Side-chain changes in a nanobody directed at a MarR family regulator

The site considered here asks a binder to accommodate charged side chains of both signs alongside a nonpolar stretch of helix. Covering nonpolar surface is generally favorable, whereas removing water from a charge is costly unless a polar partner replaces it. The target is a putative MarR family transcriptional regulator from Chloroflexota, and the binder is a 123-residue nanobody.

Target sequence: MNASNQTCAQTILDTVPIIIQAIRVEMRRERMHDLSVPQFRTLAYIARHPGCSLSDVAEFIGLTLPSMSVLINGLVVQGLVLRQTSLIDRRRITLTLTEAGSDVYQRARQGTIAWLQRLLEPLSEEERQTIVRAMELLRPIFVAEMLEQKSESVEKESTRT

Starting nanobody: QVQLQESGGGLVQPGGSLRLSCAASGFIDDDDFMNWVRQAPGEGREWVSSIGLFTGNTYYADSVKGRFTIARDNVKNTLYLLMDSLKSDDTAVYYCARALYLARNYERLFESWGQGTQVTVSS

Modelled complex:
Amino acid sequence: MNASNQTCAQTILDTVPIIIQAIRVEMRRERMHDLSVPQFRTLAYIARHPGCSLSDVAEFIGLTLPSMSVLINGLVVQGLVLRQTSLIDRRRITLTLTEAGSDVYQRARQGTIAWLQRLLEPLSEEERQTIVRAMELLRPIFVAEMLEQKSESVEKESTRT
Amino acid sequence: QVQLQESGGGLVQPGGSLRLSCAASGFIDDDDFMNWVRQAPGEGREWVSSIGLFTGNTYYADSVKGRFTIARDNVKNTLYLLMDSLKSDDTAVYYCARALYLARNYERLFESWGQGTQVTVSS
């Protein structure tokens, strides 16, 4: 009764941009790793999906293929990402993190987590658990929505059949 | 990569109990969710239960809440579904599945599936 669909939607809309902005500001202030937010998100995606394609990352990050290619090439030049020919299809390029890329990603991730932990310290354990459950519920909704938009791309399905 | 094998299905009377097992081999990320999904004859797949491997949080469909318990054995790398108070409506093939997120009814978010084990509840 008190957790209406409208109230939930408004709360997400009002809260999420504030959280994103705060994290972005903190990452800029901590320039130790020299990563932009798009670069960090790219490394994070590759870390969770080793062997992914450039188009997979582009769709997740929300960049065009040319823009994603430029970003990936920069990470390759920095020695953080490795491009390899797919074992399944030699025309396909797959992406993995190098040891250095994994290290840079993990350091940036741990620094941001430590900062978030300080912000969350005044909350009770029950309140923190409520947040964890809320995020677990919320995340797949938007991942599924992004995949739905990908499936509506006619050109990709047409060329494969 | 990840291989999942269910066992423990069978024929049981209404009100009875069963324990399903899912043995996992291959790499499973600490952030993954392990799941039970079922498919009754002539119907679509229905999400049953999930456990987050990092958080330990458990989730249940309303149809099974209070009757089913999802659990894991970290030592044996095995997922369980303890089913009590079984009803004829629980008759289905039960699948173990891995997902990166709490997928529930977003079937496309499941990355790996087992072969399934049959559960039949009849008098």
């Amino acid at each position: 009764m008190n957790a209406s669909n409208q109230t939930c939607a408004q709360t997400i809309l009002d809260t999420v941009p504030i959280i994103i902005q705060a994290i972005r500001v903190e990452m800029r202030r901590e320039r130790m790793h020299d990563l932009s937010v798009p670069q960090f998100r790219t490394l994070a995606y590759i870390a969770r999906h080793p062997g992914c394609s450039l188009s997979d990352v582009a769709e997740f990050i929300g960049l065009t293929l040319p823009s994603m290619s430029v970003l990936i090439n920069g990470l390759v030049v920095q020695g953080l990402v490795l491009r390899q020919t797919s074992l399944i299809d030699r025309r396909r390029i797959t992406l993995t993190l190098t040891e250095a890329g994994s290290d840079v990603y993990q350091r940036a991730r741990q620094g941001t987590i430590a900062w978030l932990q300080r912000l969350l310290e005044p909350l009770s354990e029950e309140e923190r658990q409520t947040i964890v459950r809320a995020m677990e519920l919320l995340r797949p909704i938007f991942v599924a929505e992004m995949l739905e938009q990908k499936s509506e791309s006619v050109e990709k399905e047409s060329t494969r059949t | 990569q990840v291989q999942l094998q269910e066992s423990g299905g069978g024929l049981v009377q209404p009100g009875g109990s069963l324990r399903l097992s899912c043995a996992a081999s291959g790499f499973i990320d600490d952030d993954d969710f392990m799941n039970w999904v079922r498919q009754a004859p002539g119907e679509g797949r229905e999400w049953v239960s999930s456990i987050g491997l990092f958080t330990g949080n458990t989730y249940y469909a309303d149809s099974v809440k209070g009757r089913f318990t999802i659990a894991r054995d970290n030592v044996k790398n095995t997922l369980y579904l303890l089913m009590d108070s079984l009803k004829s409506d629980d008759t289905a093939v039960y699948y173990c599945a891995r997902a990166l997120y709490l997928a529930r009814n977003y079937e496309r978010l499941f990355e790996s599936w087992g072969q399934g084990t049959q559960v039949t509840v009849s008098s």

All structures and binding outcomes described here are computed, not measured. Numbering is sequential along each chain and follows no antibody scheme.

In the starting model, binder D29 and D32 in CDR1 form salt bridges with target R48. Binder T55, N57 and Y59 in CDR2 hydrogen-bond to target E136, while CDR3 lies along the target helix from E136 to S151. Each trial modifies the working design, meaning the best so far, and is compared with it. Changes always refer to binder residues.

In trial 1, the G52S substitution is predicted to be about neutral for affinity. Glycine makes no persistent contact, whereas serine hydrogen-bonds to target E136. Binder T55 stops packing against that glutamate, which may offset the gain. The change is not kept.

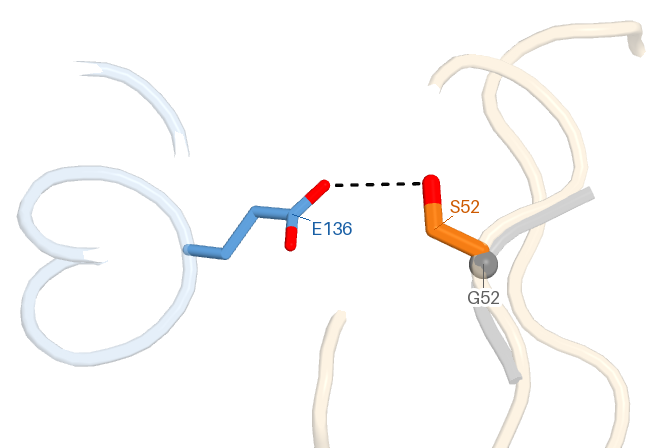
G52S beside target E136, with the old side chain in gray, the new one in orange and target residues in blue. Dashes in these pictures mark polar contacts in a single prediction; a bond that most other predictions lack is treated as absent in the text.

Trial 2, R108L, diminishes predicted affinity. This CDR3 arginine forms a salt bridge with target E148, hydrogen-bonds to S151 and the L147 backbone, and rests against L147. Leucine preserves only the packing, suggesting that a purely nonpolar group suits this end of the helix poorly. Arginine stays.

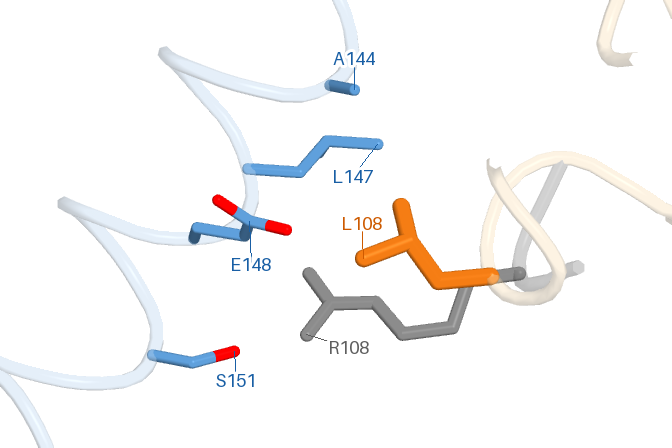
R108L with target A144, L147, E148 and S151.

With R108Q in place in trial 3, the binder roughly matches the working design in predicted affinity. Glutamine only grazes target A144 and L147, while binder D31 gains a backbone hydrogen bond with target R48. The arginine's bonds thus appear dispensable here, perhaps because glutamine is comfortable in water or the distant bond compensates. The starting design stands.

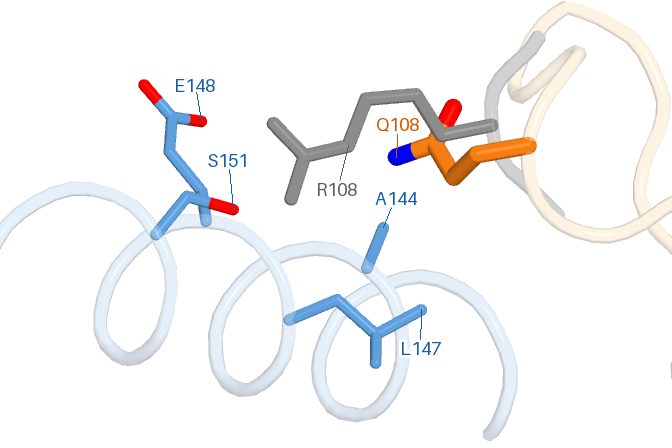
R108Q with target A144, L147, E148 and S151.

Trial 4 combines T55S and L100E, and binding is predicted to be tighter. Serine keeps the hydrogen bond to target E136 but gives up threonine's packing against V132 and E136. In CDR3, leucine lies against target R48 and H49 and makes a backbone hydrogen bond with R48; glutamate still packs against R48 and forms a salt bridge with it. Binder T58 also gains a backbone hydrogen bond with target R133. Charge pairing is a plausible benefit, although this trial cannot separate the changes. Both are carried forward.

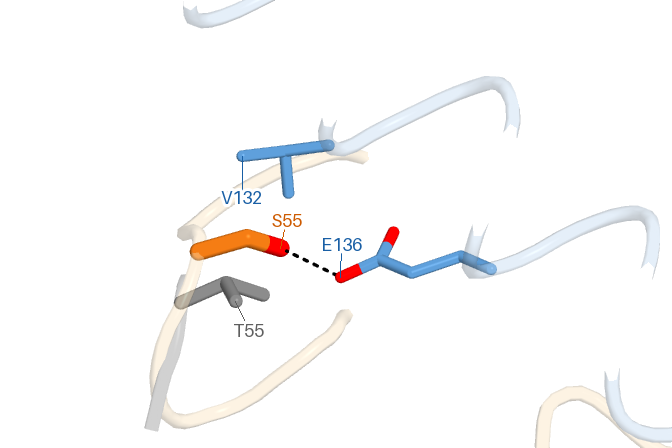
T55S with target V132 and E136.

Once N57D and E100W are introduced in trial 5, the modelled interaction weakens greatly. No reliable pose emerges, so the new contacts are unknown. Asparagine packs against target R133 and hydrogen-bonds to E136, which an aspartate might repel, and tryptophan cannot reproduce the salt bridge to target R48. Neither is kept.

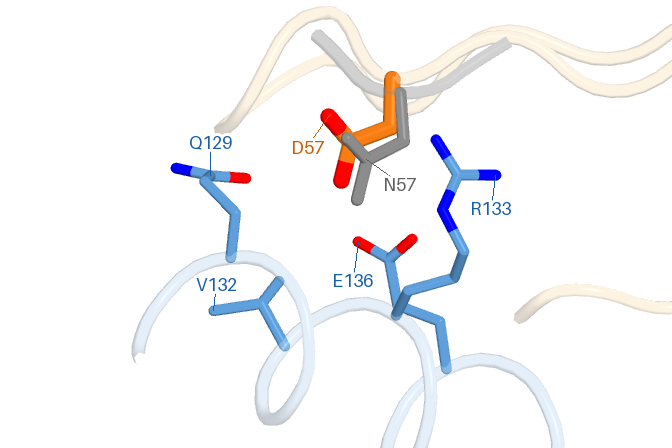
N57D laid onto the earlier design's pose, with target Q129, V132, R133 and E136.

With D29F in trial 6, the modelled complex seems more tightly bound. Aspartate's salt bridge to target R48 gives way to phenylalanine packing, and binder D32 regains the salt bridge to R48 seen in the starting model. Aromatic rings can associate favorably with arginine, so a ring may be useful here while neighboring acids balance the charge. F29 joins the working design.

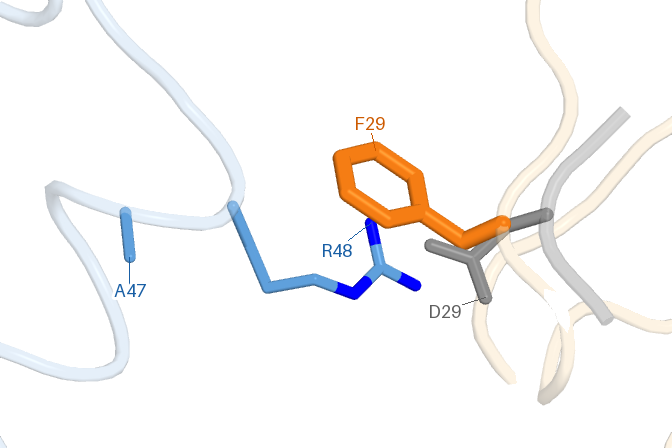
D29F with target A47 and R48.

In trial 7, the N105D substitution greatly reduces predicted affinity. Neither side chain at this CDR3 position touches the target consistently, so contacts do not explain the result. The added charge might disturb the loop, and asparagine is retained.

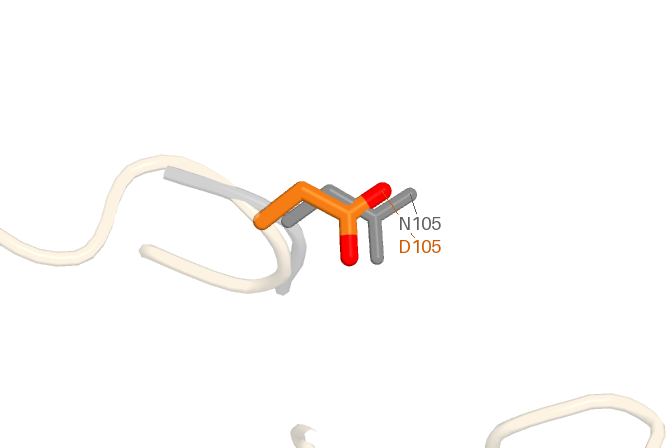
N105D, with no target residue near enough to draw.

Trial 8 pairs F33Y with S55G, and computed affinity falls far below that of the working design. The variant cannot be placed with confidence. Tyrosine adds a hydroxyl to a CDR1 ring that rests against target E136, while glycine removes a hydroxyl bonded to the same residue. Crowding, a lost bond or added flexibility could contribute, and both changes are dropped.

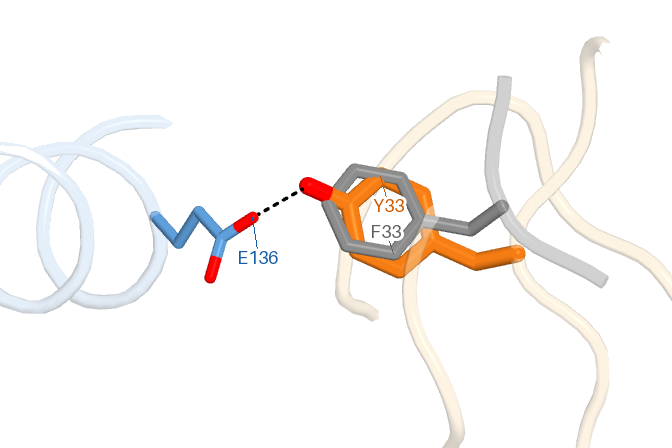
F33Y with target E136.

With D32Y and R108K in trial 9, the binder is predicted to underperform the working design by a wide margin. Their respective salt bridges to target R48 and E148 disappear, and neither replacement finds a lasting contact. Binder F29 also loses its packing against R48, as does N57 against target R133. Since glutamine is tolerated at position 108 in trial 3, disruption of CDR1 is a reasonable but unproven explanation. The pair is discarded.

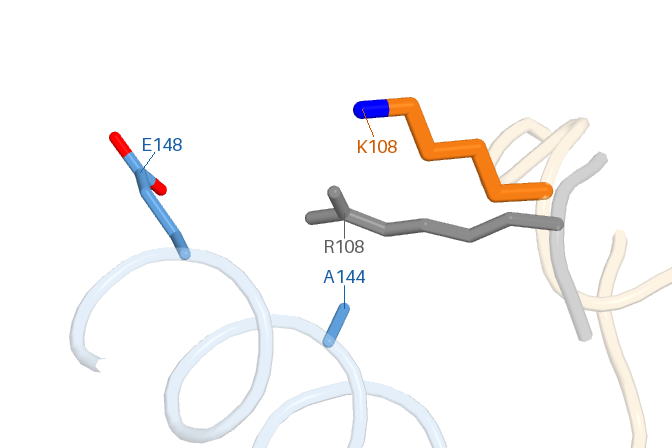
R108K with target A144 and E148.

Trial 10 introduces Y59F and Y106P, and binding is expected to be much looser. There is no dependable pose to inspect. Phenylalanine lacks the hydroxyl with which Y59 can bond to target E136. Proline removes a CDR3 ring that covers target P140, I141 and A144, and it also constrains the backbone. Either could be costly, and both tyrosines stay.

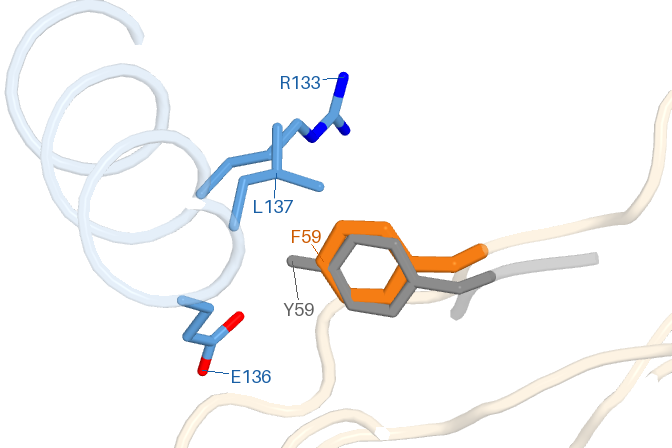
Y59F with target R133, E136 and L137.

Once F29H and G52S are introduced in trial 11, the predicted interaction strengthens. Histidine preserves ring packing against target R48 and adds a hydrogen bond to it. Serine again bonds to target E136, where glycine offers no steady contact. Because G52S alone is about neutral in trial 1, the gain may come from histidine, or serine may help more now that binder position 55 is smaller. Both are carried forward.

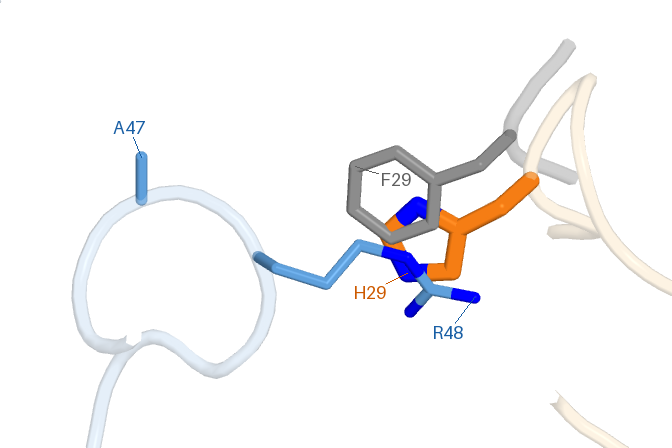
F29H with target A47 and R48.

With H29D and Y59N in trial 12, the computed complex seems far more loosely bound, and its geometry is uncertain. The changes remove a ring at target R48 and another that packs against R133 and L137 while bonding to E136. Aspartate at position 29 is compatible with the starting pose, so the short reach of asparagine at 59 may be the larger problem. Neither is adopted.

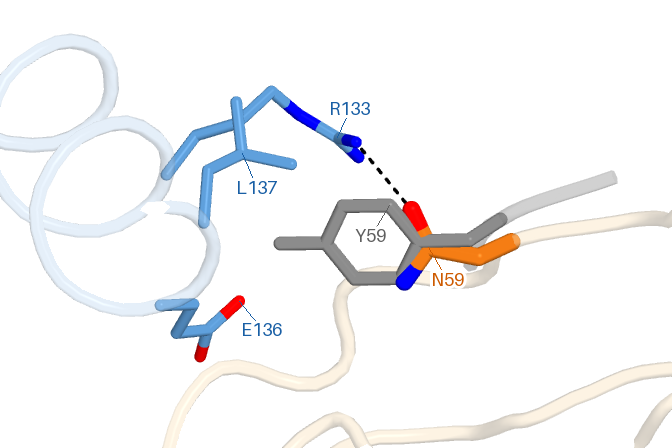
Y59N with target R133, E136 and L137.

In trial 13, the E100L substitution reduces predicted affinity. Leucine packs against target R48 and makes a backbone hydrogen bond with it, but loses glutamate's salt bridge to R48 and hydrogen bond to H49. Hydrogen bonds from binder H29 to R48 and from binder R108 to target S151 also disappear. Binder R98 no longer sits near the like-charged R48, apparently too little to compensate. This isolated reversal supports a contribution from glutamate in trial 4, and E100 stays.

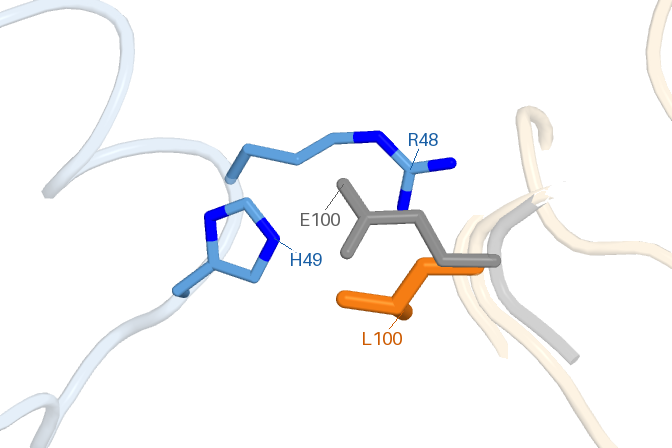
E100L with target R48 and H49.

Trial 14, H29L with L102I, sharply diminishes computed affinity. Leucine at 29 touches target R48 without histidine's hydrogen bond. In CDR3, isoleucine at 102 contacts the charged target E136 instead of L137, suggesting that side-chain branching affects the nonpolar fit. The two effects are not separated, and both changes are set aside.

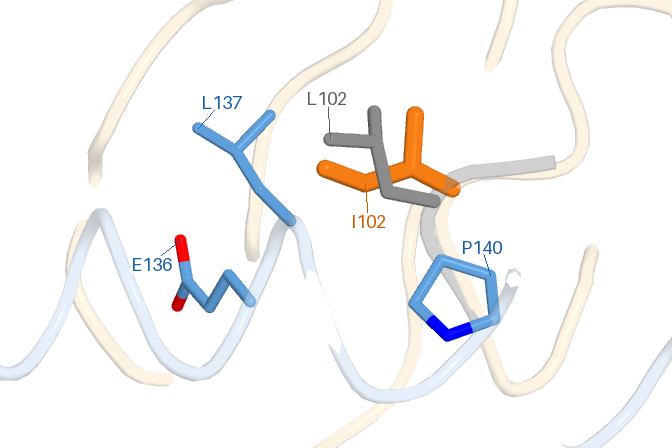
L102I with target E136, L137 and P140.

With D31I and Y106L in trial 15, the binder is predicted to fall far short of the working design. Isoleucine replaces a CDR1 salt bridge to target R48 with packing alone. Leucine reaches only target A144, whereas tyrosine also covers P140 and I141, and binder R108 loses its bond to target S151. Both charge pairing and nonpolar coverage appear to suffer, and the pair is rejected.

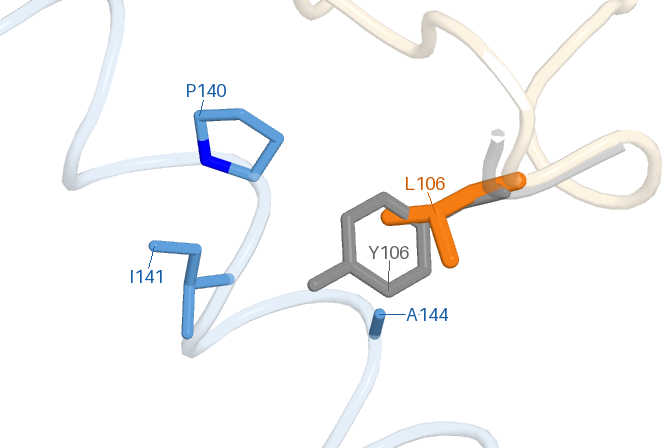
Y106L with target P140, I141 and A144.

Trial 16 combines D31I with Y101F, and predicted binding is much looser. Isoleucine again trades the salt bridge for packing, and the bond from binder R108 to target S151 is lost. Phenylalanine keeps tyrosine's contacts with target P140 and V143 and adds R139. The shared change casts suspicion on D31I, although it is never tested alone. Neither change is kept.

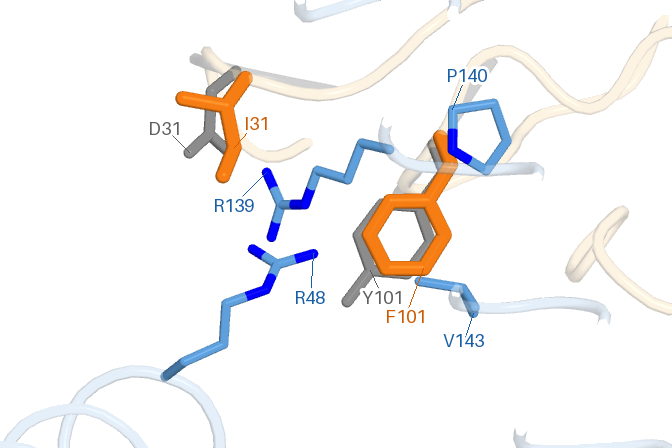
Y101F and D31I with target R48, R139, P140 and V143.

Once H29Q and L109Y are introduced in trial 17, the modelled interaction weakens. Glutamine still packs against target R48 but hydrogen-bonds to its backbone. In CDR3, tyrosine extends leucine's packing from target P140 to V143 and A144 and bonds to the backbones of P140 and A144. These added contacts do not explain the decline; losing the histidine ring or accommodating a larger residue may outweigh them. Both changes are dropped.

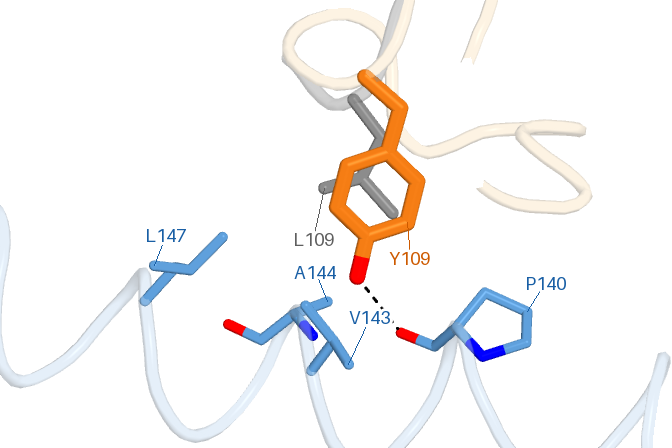
L109Y with target P140, V143, A144 and L147.

The best design is therefore that of trial 11, carrying D29H, G52S, T55S and L100E relative to the start. It is predicted to bind far better than the starting nanobody, and its interface is modelled with confidence.

Final nanobody: QVQLQESGGGLVQPGGSLRLSCAASGFIHDDDFMNWVRQAPGEGREWVSSISLFSGNTYYADSVKGRFTIARDNVKNTLYLLMDSLKSDDTAVYYCARAEYLARNYERLFESWGQGTQVTVSS

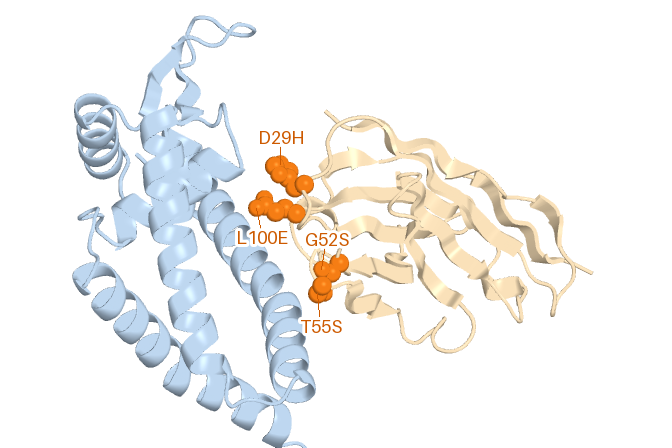
The final complex, with the target in pale blue, the binder in pale orange and side chains that differ from the start as orange spheres.

Around target R48, the predictions favor acids at binder positions 31, 32 and 100, with the clearest evidence for E100, and a ring at 29, histidine in the best design. Around target E136, they favor neutral hydrogen-bond donors at binder S52, S55, N57 and Y59, with F33 packed alongside. The nonpolar target surface from L137 to A144 is covered by binder Y101, L102, Y106 and L109, while position 108 fares better with arginine or glutamine than with leucine. Single changes also argue against leucine at 100 and aspartate at 105, even though 105 has no steady target contact. Paired changes caution, less conclusively, against removing the acids at 31 and 32, placing an acid beside target E136, or shrinking the tyrosines at 59 and 106.